The surface covered by the nanobody was a largely helical patch of anthranilate phosphoribosyltransferase from Cyanophyceae, where hydrophobic side chains lay among acidic ones, an arginine and a loop histidine.

Target sequence: MQSGTPTHSMPLEELIEQILNSHSITRDEEHRLVSALSGSIAMDEDLQAAIQRIFYGMRHGLLNVVD

Starting nanobody: QVQLVESGGGLVQPGGSLRLSCAASGSFSRFSYVGWYRQAPGKQRELVAHIRSGGSTNYADSVKGRFTISRDNAKNTVYLQMNSLKPEDTAVYYCNENLRFNPDEPVPDDDPFASWGQGTQVTVSS

Co-folded model of the target and the binder:
Amino acid sequence: MQSGTPTHSMPLEELIEQILNSHSITRDEEHRLVSALSGSIAMDEDLQAAIQRIFYGMRHGLLNVVD
Amino acid sequence: QVQLVESGGGLVQPGGSLRLSCAASGSFSRFSYVGWYRQAPGKQRELVAHIRSGGSTNYADSVKGRFTISRDNAKNTVYLQMNSLKPEDTAVYYCNENLRFNPDEPVPDDDPFASWGQGTQVTVSS
């Protein structure tokens, strides 16, 4: 079942900004970022680097992973 | 990774002014903080000022009112105007671009999402 209005209506860029500013990410947001990297090679370099930075932060404990 | 080259450092008397420039080899990321850090001998590198693509700025308390950061995105360049210089401003000044989560936290030297210039020496001598 697809998630509610905030996640569906939020552009990927705004989601990334919120994660970077809040230093927190949910499991659903993580899955959305994974899907974005897997599904589009046309994504601009700034977006790709920001997503990779978020994944780095998750691997190294620099972000709060919440449910 | 962009390459960053600083210029404009030098020797100046207290109360004097300098303008630092940082030229990047490419566009700064719209998600990054771009700015200046400084490191005096025997001390840790500290934030001086940074600016985002939207123009939002942040300054260390010790430089507020004396230093002004600005950027020219068309030239991929960031500037630091330093006025009313004091001997305690003596340091190597480093340009930095960083994709980071908390602008108040130090940037580790080995952060793969940060780019550092080689530094330019500023010496304020009475």

All structures and binding outcomes here were computed from a model, and none was measured. Numbering is sequential along each chain, not by an antibody scheme. Mutations were always in the nanobody, and each mutant was built on and compared with the current lead, initially the starting design.

The first mutant combined R100N and P103T in CDR3, where Arg100 grazed target Arg53 and Pro103 had no consistent partner. Predicted affinity was lower. Asn100 rested against Arg53 and Thr103 against target His23, while the nanobody's Asn102 stopped packing there. This exchange did not readily explain the decline.

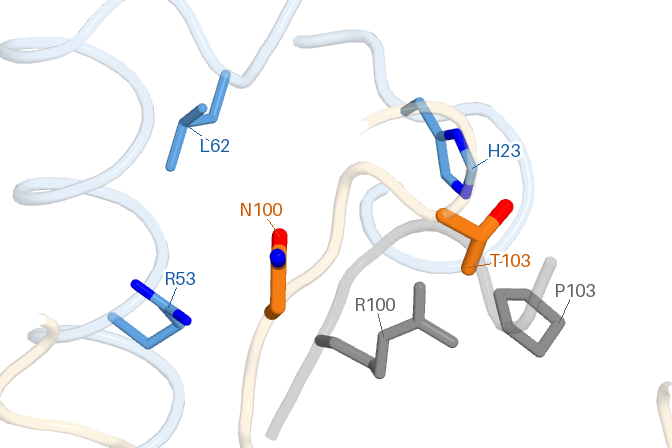
R100N and P103T near target His23, Arg53 and Leu62, with old side chains gray, new ones orange and target residues blue. Only one of the repeated predictions is pictured each time, with dashes for its possible hydrogen bonds; the text follows the consensus of the predictions, so the two can differ.

R52A removed a CDR2 salt bridge to target Glu17, and F101P replaced a CDR3 ring lying among target Leu20, His23, Arg53, Ile54, Gly57, Leu62 and Leu63. The pair was inferior by the score. Ala52 found no partner, and Pro101 retained only Arg53, Leu63 and a backbone hydrogen bond to His23. Proline may have constrained the loop unfavorably, although the mutations were not separated.

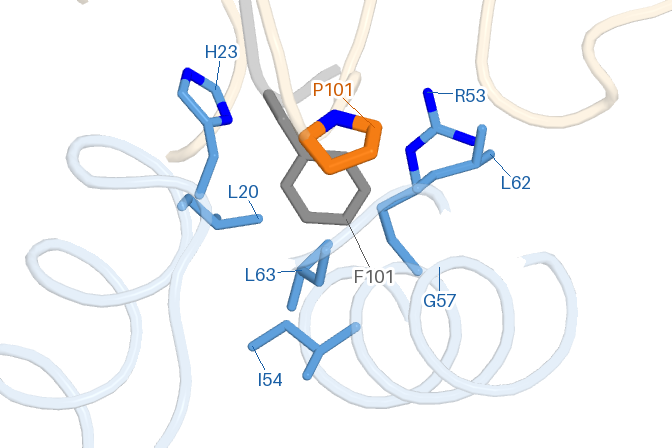
F101P with target Leu20, His23, Arg53, Ile54, Leu62 and Leu63.

F101I altered the same ring, together with P112L at a CDR3 proline lying against target Tyr56. By the model, this mutant was less likely to bind. Ile101 kept just Arg53 and the His23 hydrogen bond, and Leu112 only brushed Tyr56. A branched residue may have suited the loop poorly, or the proline's fit may have been missed.

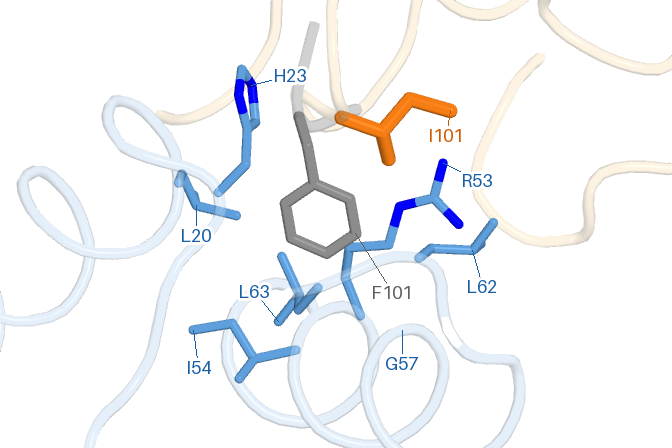
F101I with target Leu20, His23, Arg53, Ile54, Leu62 and Leu63.

N98P, L99D, F101Y and F113I changed CDR3 more broadly. Asn98 had no regular contact, Leu99 lay against target Ala49 and Arg53, Phe101 occupied its hydrophobic site, and Phe113 met target Gln52, Arg53 and Tyr56. The set was predicted to destabilize the complex severely, and no reliable arrangement emerged. Placing a charge at the nonpolar Leu99 contact was one plausible cause.

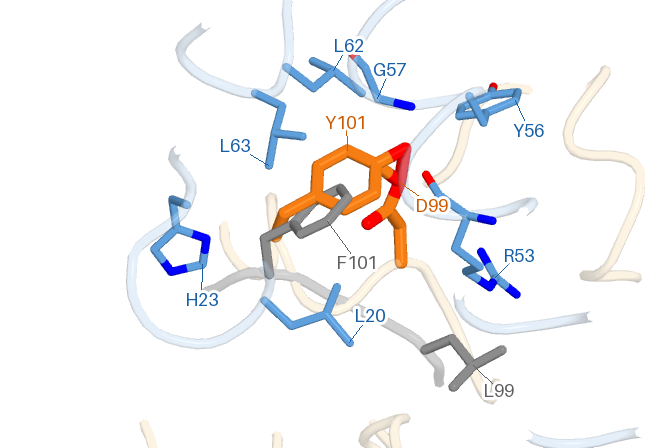
F101Y and L99D near target Leu20, His23, Arg53 and Tyr56.

F31R was paired with L99Y, again at the leucine beside Ala49 and Arg53. In CDR1, Phe31 sat among target Glu13, Ile16, Glu17, Leu20, Asp46, Leu47 and Ala50. Predicted affinity was much lower, with the binding position uncertain. Despite the neighboring acids, arginine probably could not replace a ring against the nonpolar floor of this site.

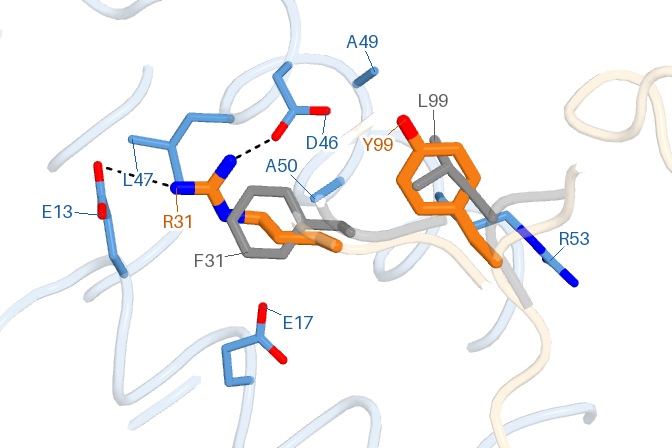
F31R and L99Y near target Glu13, Glu17, Leu47, Ala49 and Arg53.

R30D, F31L, R52S and L99T spanned all three loops. Besides the Phe31 and Leu99 packing and the Arg52 salt bridge, they affected Arg30, which paired with target Glu13, Asp44 and Asp46. The mutant was far inferior by the score and could not be placed with confidence. Aspartate facing that acidic cluster was a likely source of repulsion.

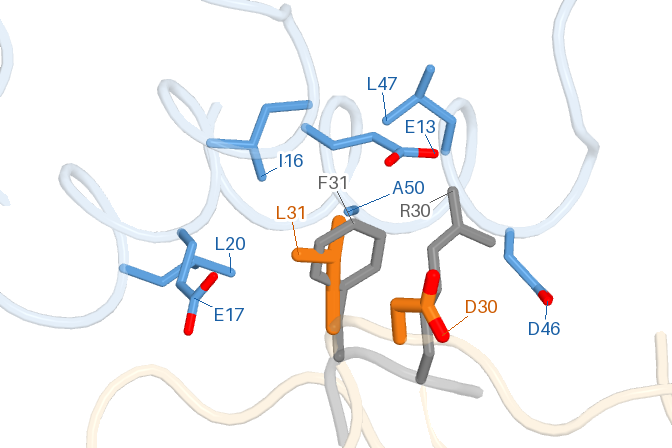
F31L and R30D with target Glu13, Ile16, Asp46 and Leu47.

F31M and R52Y exchanged the CDR1 ring for a flexible chain and the partner of target Glu17 for an aromatic residue. Binding was much less likely by the model, which gave no dependable pose. Methionine is hydrophobic but may have lacked the flat shape the Phe31 site needed.

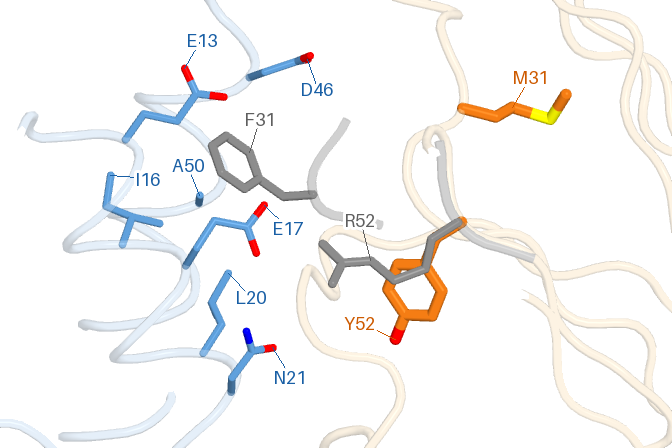
F31M and R52Y, laid onto the earlier design's pose, near target Ile16, Glu17, Leu20 and Asn21.

F31L and L99M kept both residues nonpolar, one facing the target's Ile16 and Leu47, the other its Ala49 and Arg53. They were predicted to destabilize the complex greatly, leaving the interface unresolved. Hydrophobicity alone was apparently insufficient at one or both positions.

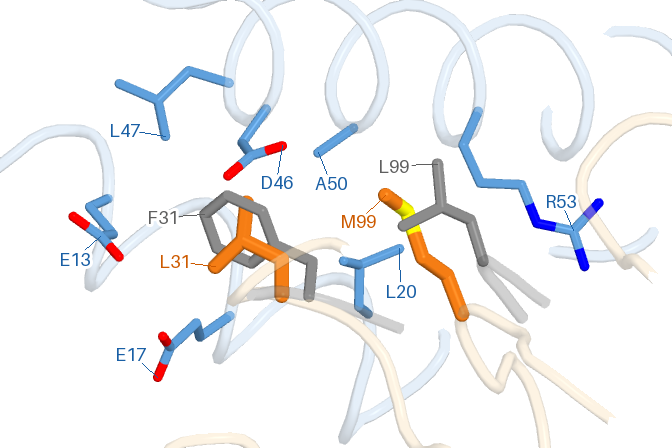
F31L and L99M near target Leu20, Leu47, Ala50 and Arg53.

S29N, Y33W, F101G and P103T came next. Ser29 skimmed target Asp46, Tyr33 and Pro103 had no stable partners, and Phe101 made its extensive hydrophobic contacts. Predicted affinity was higher, and this mutant became the current lead. Asn29 lay against Asp46 and hydrogen bonded to its backbone, Trp33 brushed target Asn21, and Thr103 met His23. Gly101 made only glancing contacts, while the nanobody's Arg100 gained a backbone hydrogen bond to His23. The Phe101 ring was therefore dispensable in this setting. Glycine may have let the loop settle where proline and isoleucine could not, but no single mutation could be credited.

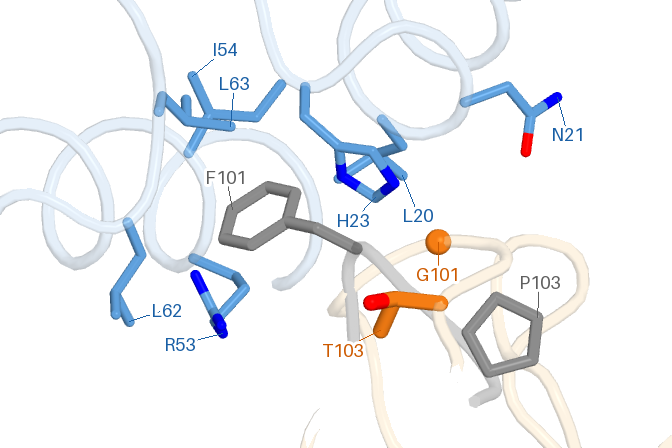
F101G and P103T near target Leu20, Asn21, His23 and Arg53.

N29F and R30E replaced the new hydrogen bond partner of Asp46 and the arginine bridging the target's acidic cluster. The result was far inferior by the score, with no trustworthy placement. As with R30D, charge reversal probably turned attraction into repulsion, and phenylalanine offered no side-chain hydrogen bond.

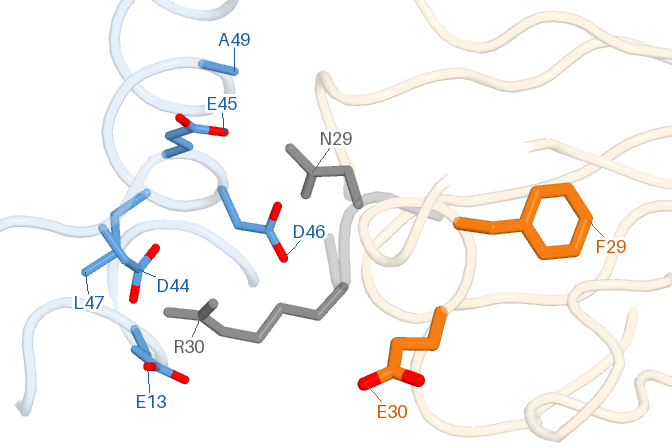
R30E and N29F, laid onto the earlier design's pose, near target Glu13, Asp44 and Asp46.

In CDR2, R52S removed the arginine that lay against and paired with target Glu17, while G54D changed a glycine with no regular contact. This mutant was more likely to bind, by the model, and both mutations were carried forward. Neither new residue touched the target consistently, so contacts did not explain the gain, but the salt bridge was evidently not required.

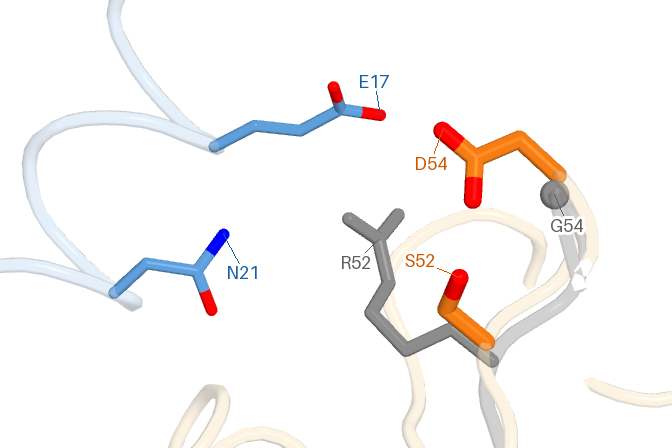
R52S and G54D near target Glu17 and Asn21.

F28L, N29H, L99Q and D111N involved two CDR1 residues at target Asp46, Phe28 only marginally, and two CDR3 residues at target Arg53, Asp111 through a salt bridge. Predicted affinity was far lower, and the model settled on no convincing complex. Simultaneous disruption on both sides of the interface was a reasonable explanation.

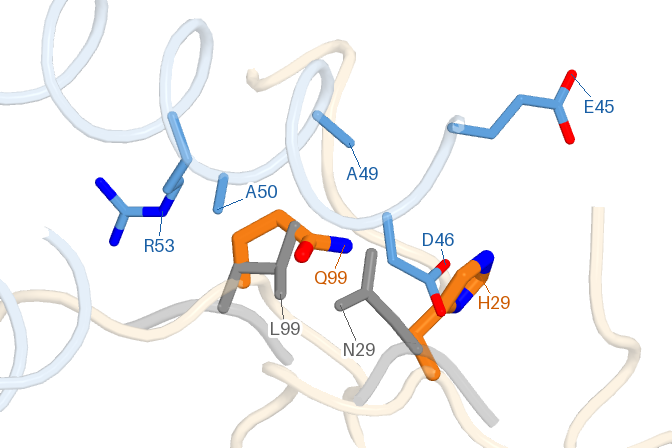
L99Q and N29H near target Asp46, Ala49 and Arg53.

R30K conserved the positive charge facing the acidic cluster, and D110A shortened a CDR3 residue that grazed target Tyr56. The score was essentially unchanged, and the current lead was retained. Lys30 kept salt bridges to Glu13 and Asp44 but lost that to Asp46, while Ala110 still grazed Tyr56. Charge thus seemed more important at position 30 than arginine itself.

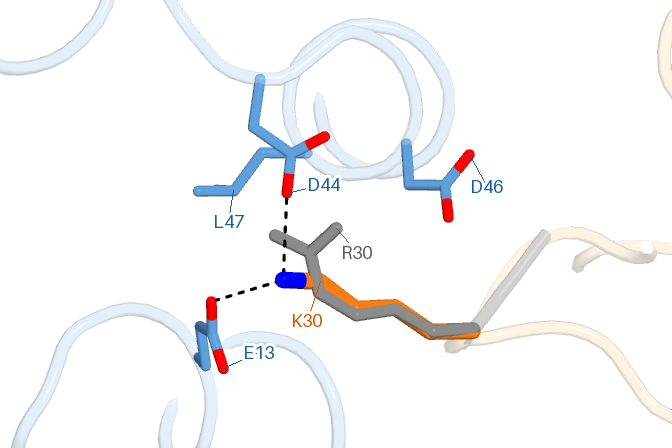
R30K with target Glu13, Asp44, Asp46 and Leu47.

W33F and R100P altered the tryptophan brushing target Asn21 and an arginine close to the like-charged target Arg53. They were predicted to destabilize the complex markedly. Phe33 lost contact and Pro100 reached target Leu20, while the nanobody's Asn102 lost its backbone hydrogen bonds to Asn21 and His23. Any relief of repulsion was perhaps outweighed by distortion of the loop.

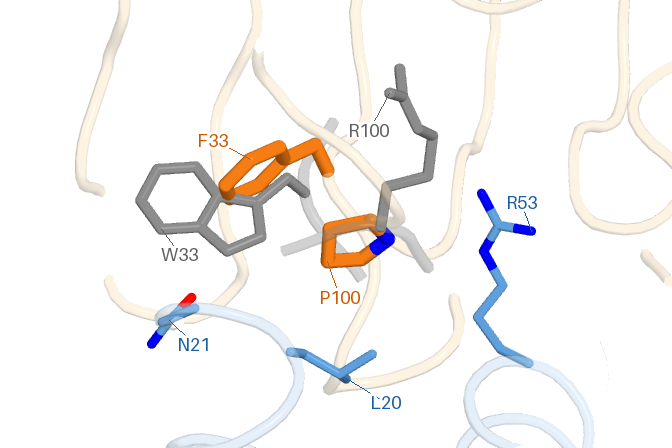
R100P and W33F with target Leu20, Asn21 and Arg53.

N29S, W33Y and T103P restored starting residues, giving up side chains that met target Asp46, Asn21 and His23 respectively, and R100N removed the charge beside Arg53. By the model, binding was much less likely. Tyr33 hydrogen bonded to Asn21, but Ser29 only skimmed Asp46, Pro103 left His23, and Asn102 again lost its backbone hydrogen bonds. Gly101 remained, suggesting that its usefulness depended on the surrounding residues.

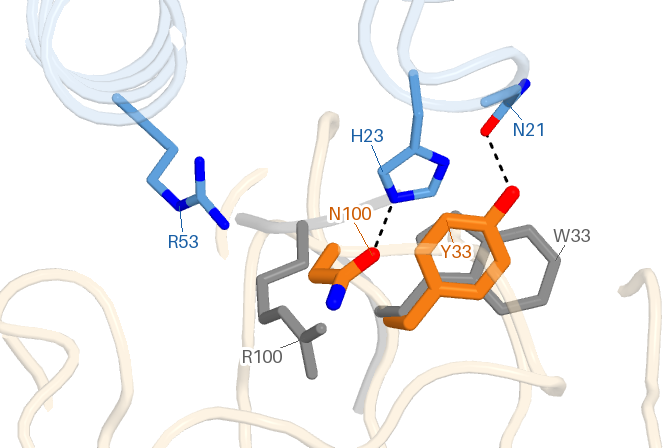
R100N and W33Y with target Asn21, His23 and Arg53.

N29G and F31V shortened the CDR1 side chains that engaged target Asp46 and the site around Ile16, Leu47 and Ala50. Predicted affinity was far lower, and no pose could be assigned reliably. Valine was probably too small to fill the space, and glycine would have removed the asparagine's contacts.

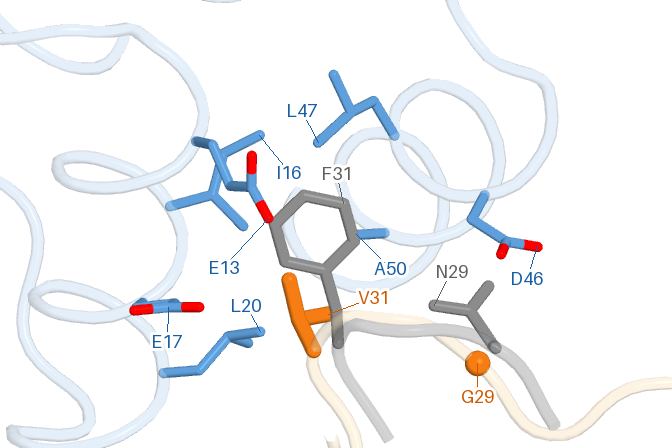
F31V and N29G with target Ile16, Asp46, Leu47 and Ala50.

D111E lengthened the acid paired with target Arg53, and F113R replaced the ring against target Gln52, Arg53 and Tyr56. The mutant was superior by the score and became the current lead. Glu111 preserved the salt bridge, Arg113 lay against target Ala49, and Thr103 lost contact with His23. Glutamate's longer reach may have helped, though the contacts gave no clear explanation.

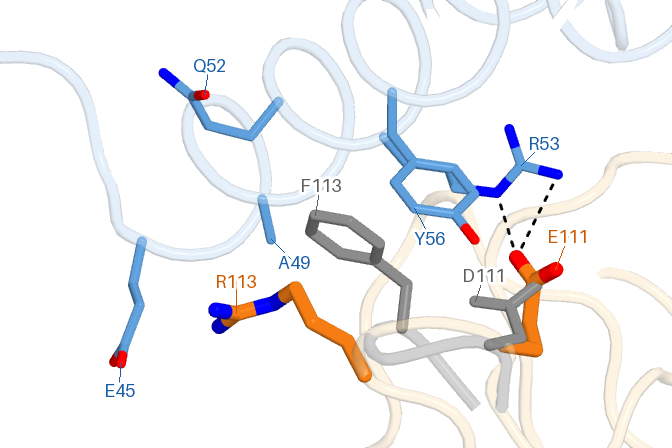
F113R and D111E near target Ala49, Gln52, Arg53 and Tyr56.

This design was the best overall, carrying S29N, Y33W, R52S, G54D, F101G, P103T, D111E and F113R. It was far superior to the start by the score, with a confidently modelled interface.

Final nanobody: QVQLVESGGGLVQPGGSLRLSCAASGSFNRFSWVGWYRQAPGKQRELVAHISSDGSTNYADSVKGRFTISRDNAKNTVYLQMNSLKPEDTAVYYCNENLRGNTDEPVPDDEPRASWGQGTQVTVSS

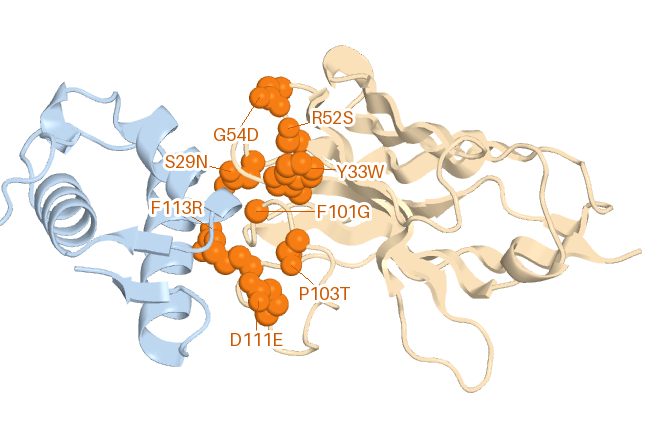
The final complex, with the target pale blue, the nanobody pale orange and side chains differing from the start as orange spheres.

The predictions favored a CDR1 with Asn29 bonded to the backbone of target Asp46, a positive residue at 30 facing Glu13, Asp44 and Asp46, Phe31 against Ile16, Leu47 and Ala50, and Trp33, which in the final model hydrogen bonded to Asn21. In CDR3 they favored Leu99 against Ala49 and Arg53, an acid at 111 paired with Arg53, Pro112 on Tyr56, and a loop allowing Asn102 its backbone hydrogen bonds to Asn21 and His23. The salt bridge from position 52 and the rings at 101 and 113 could be given up in the combinations retained. The predictions argued against an acid at 30 and against replacing Phe31, Leu99 or Arg100, although these positions were never changed alone.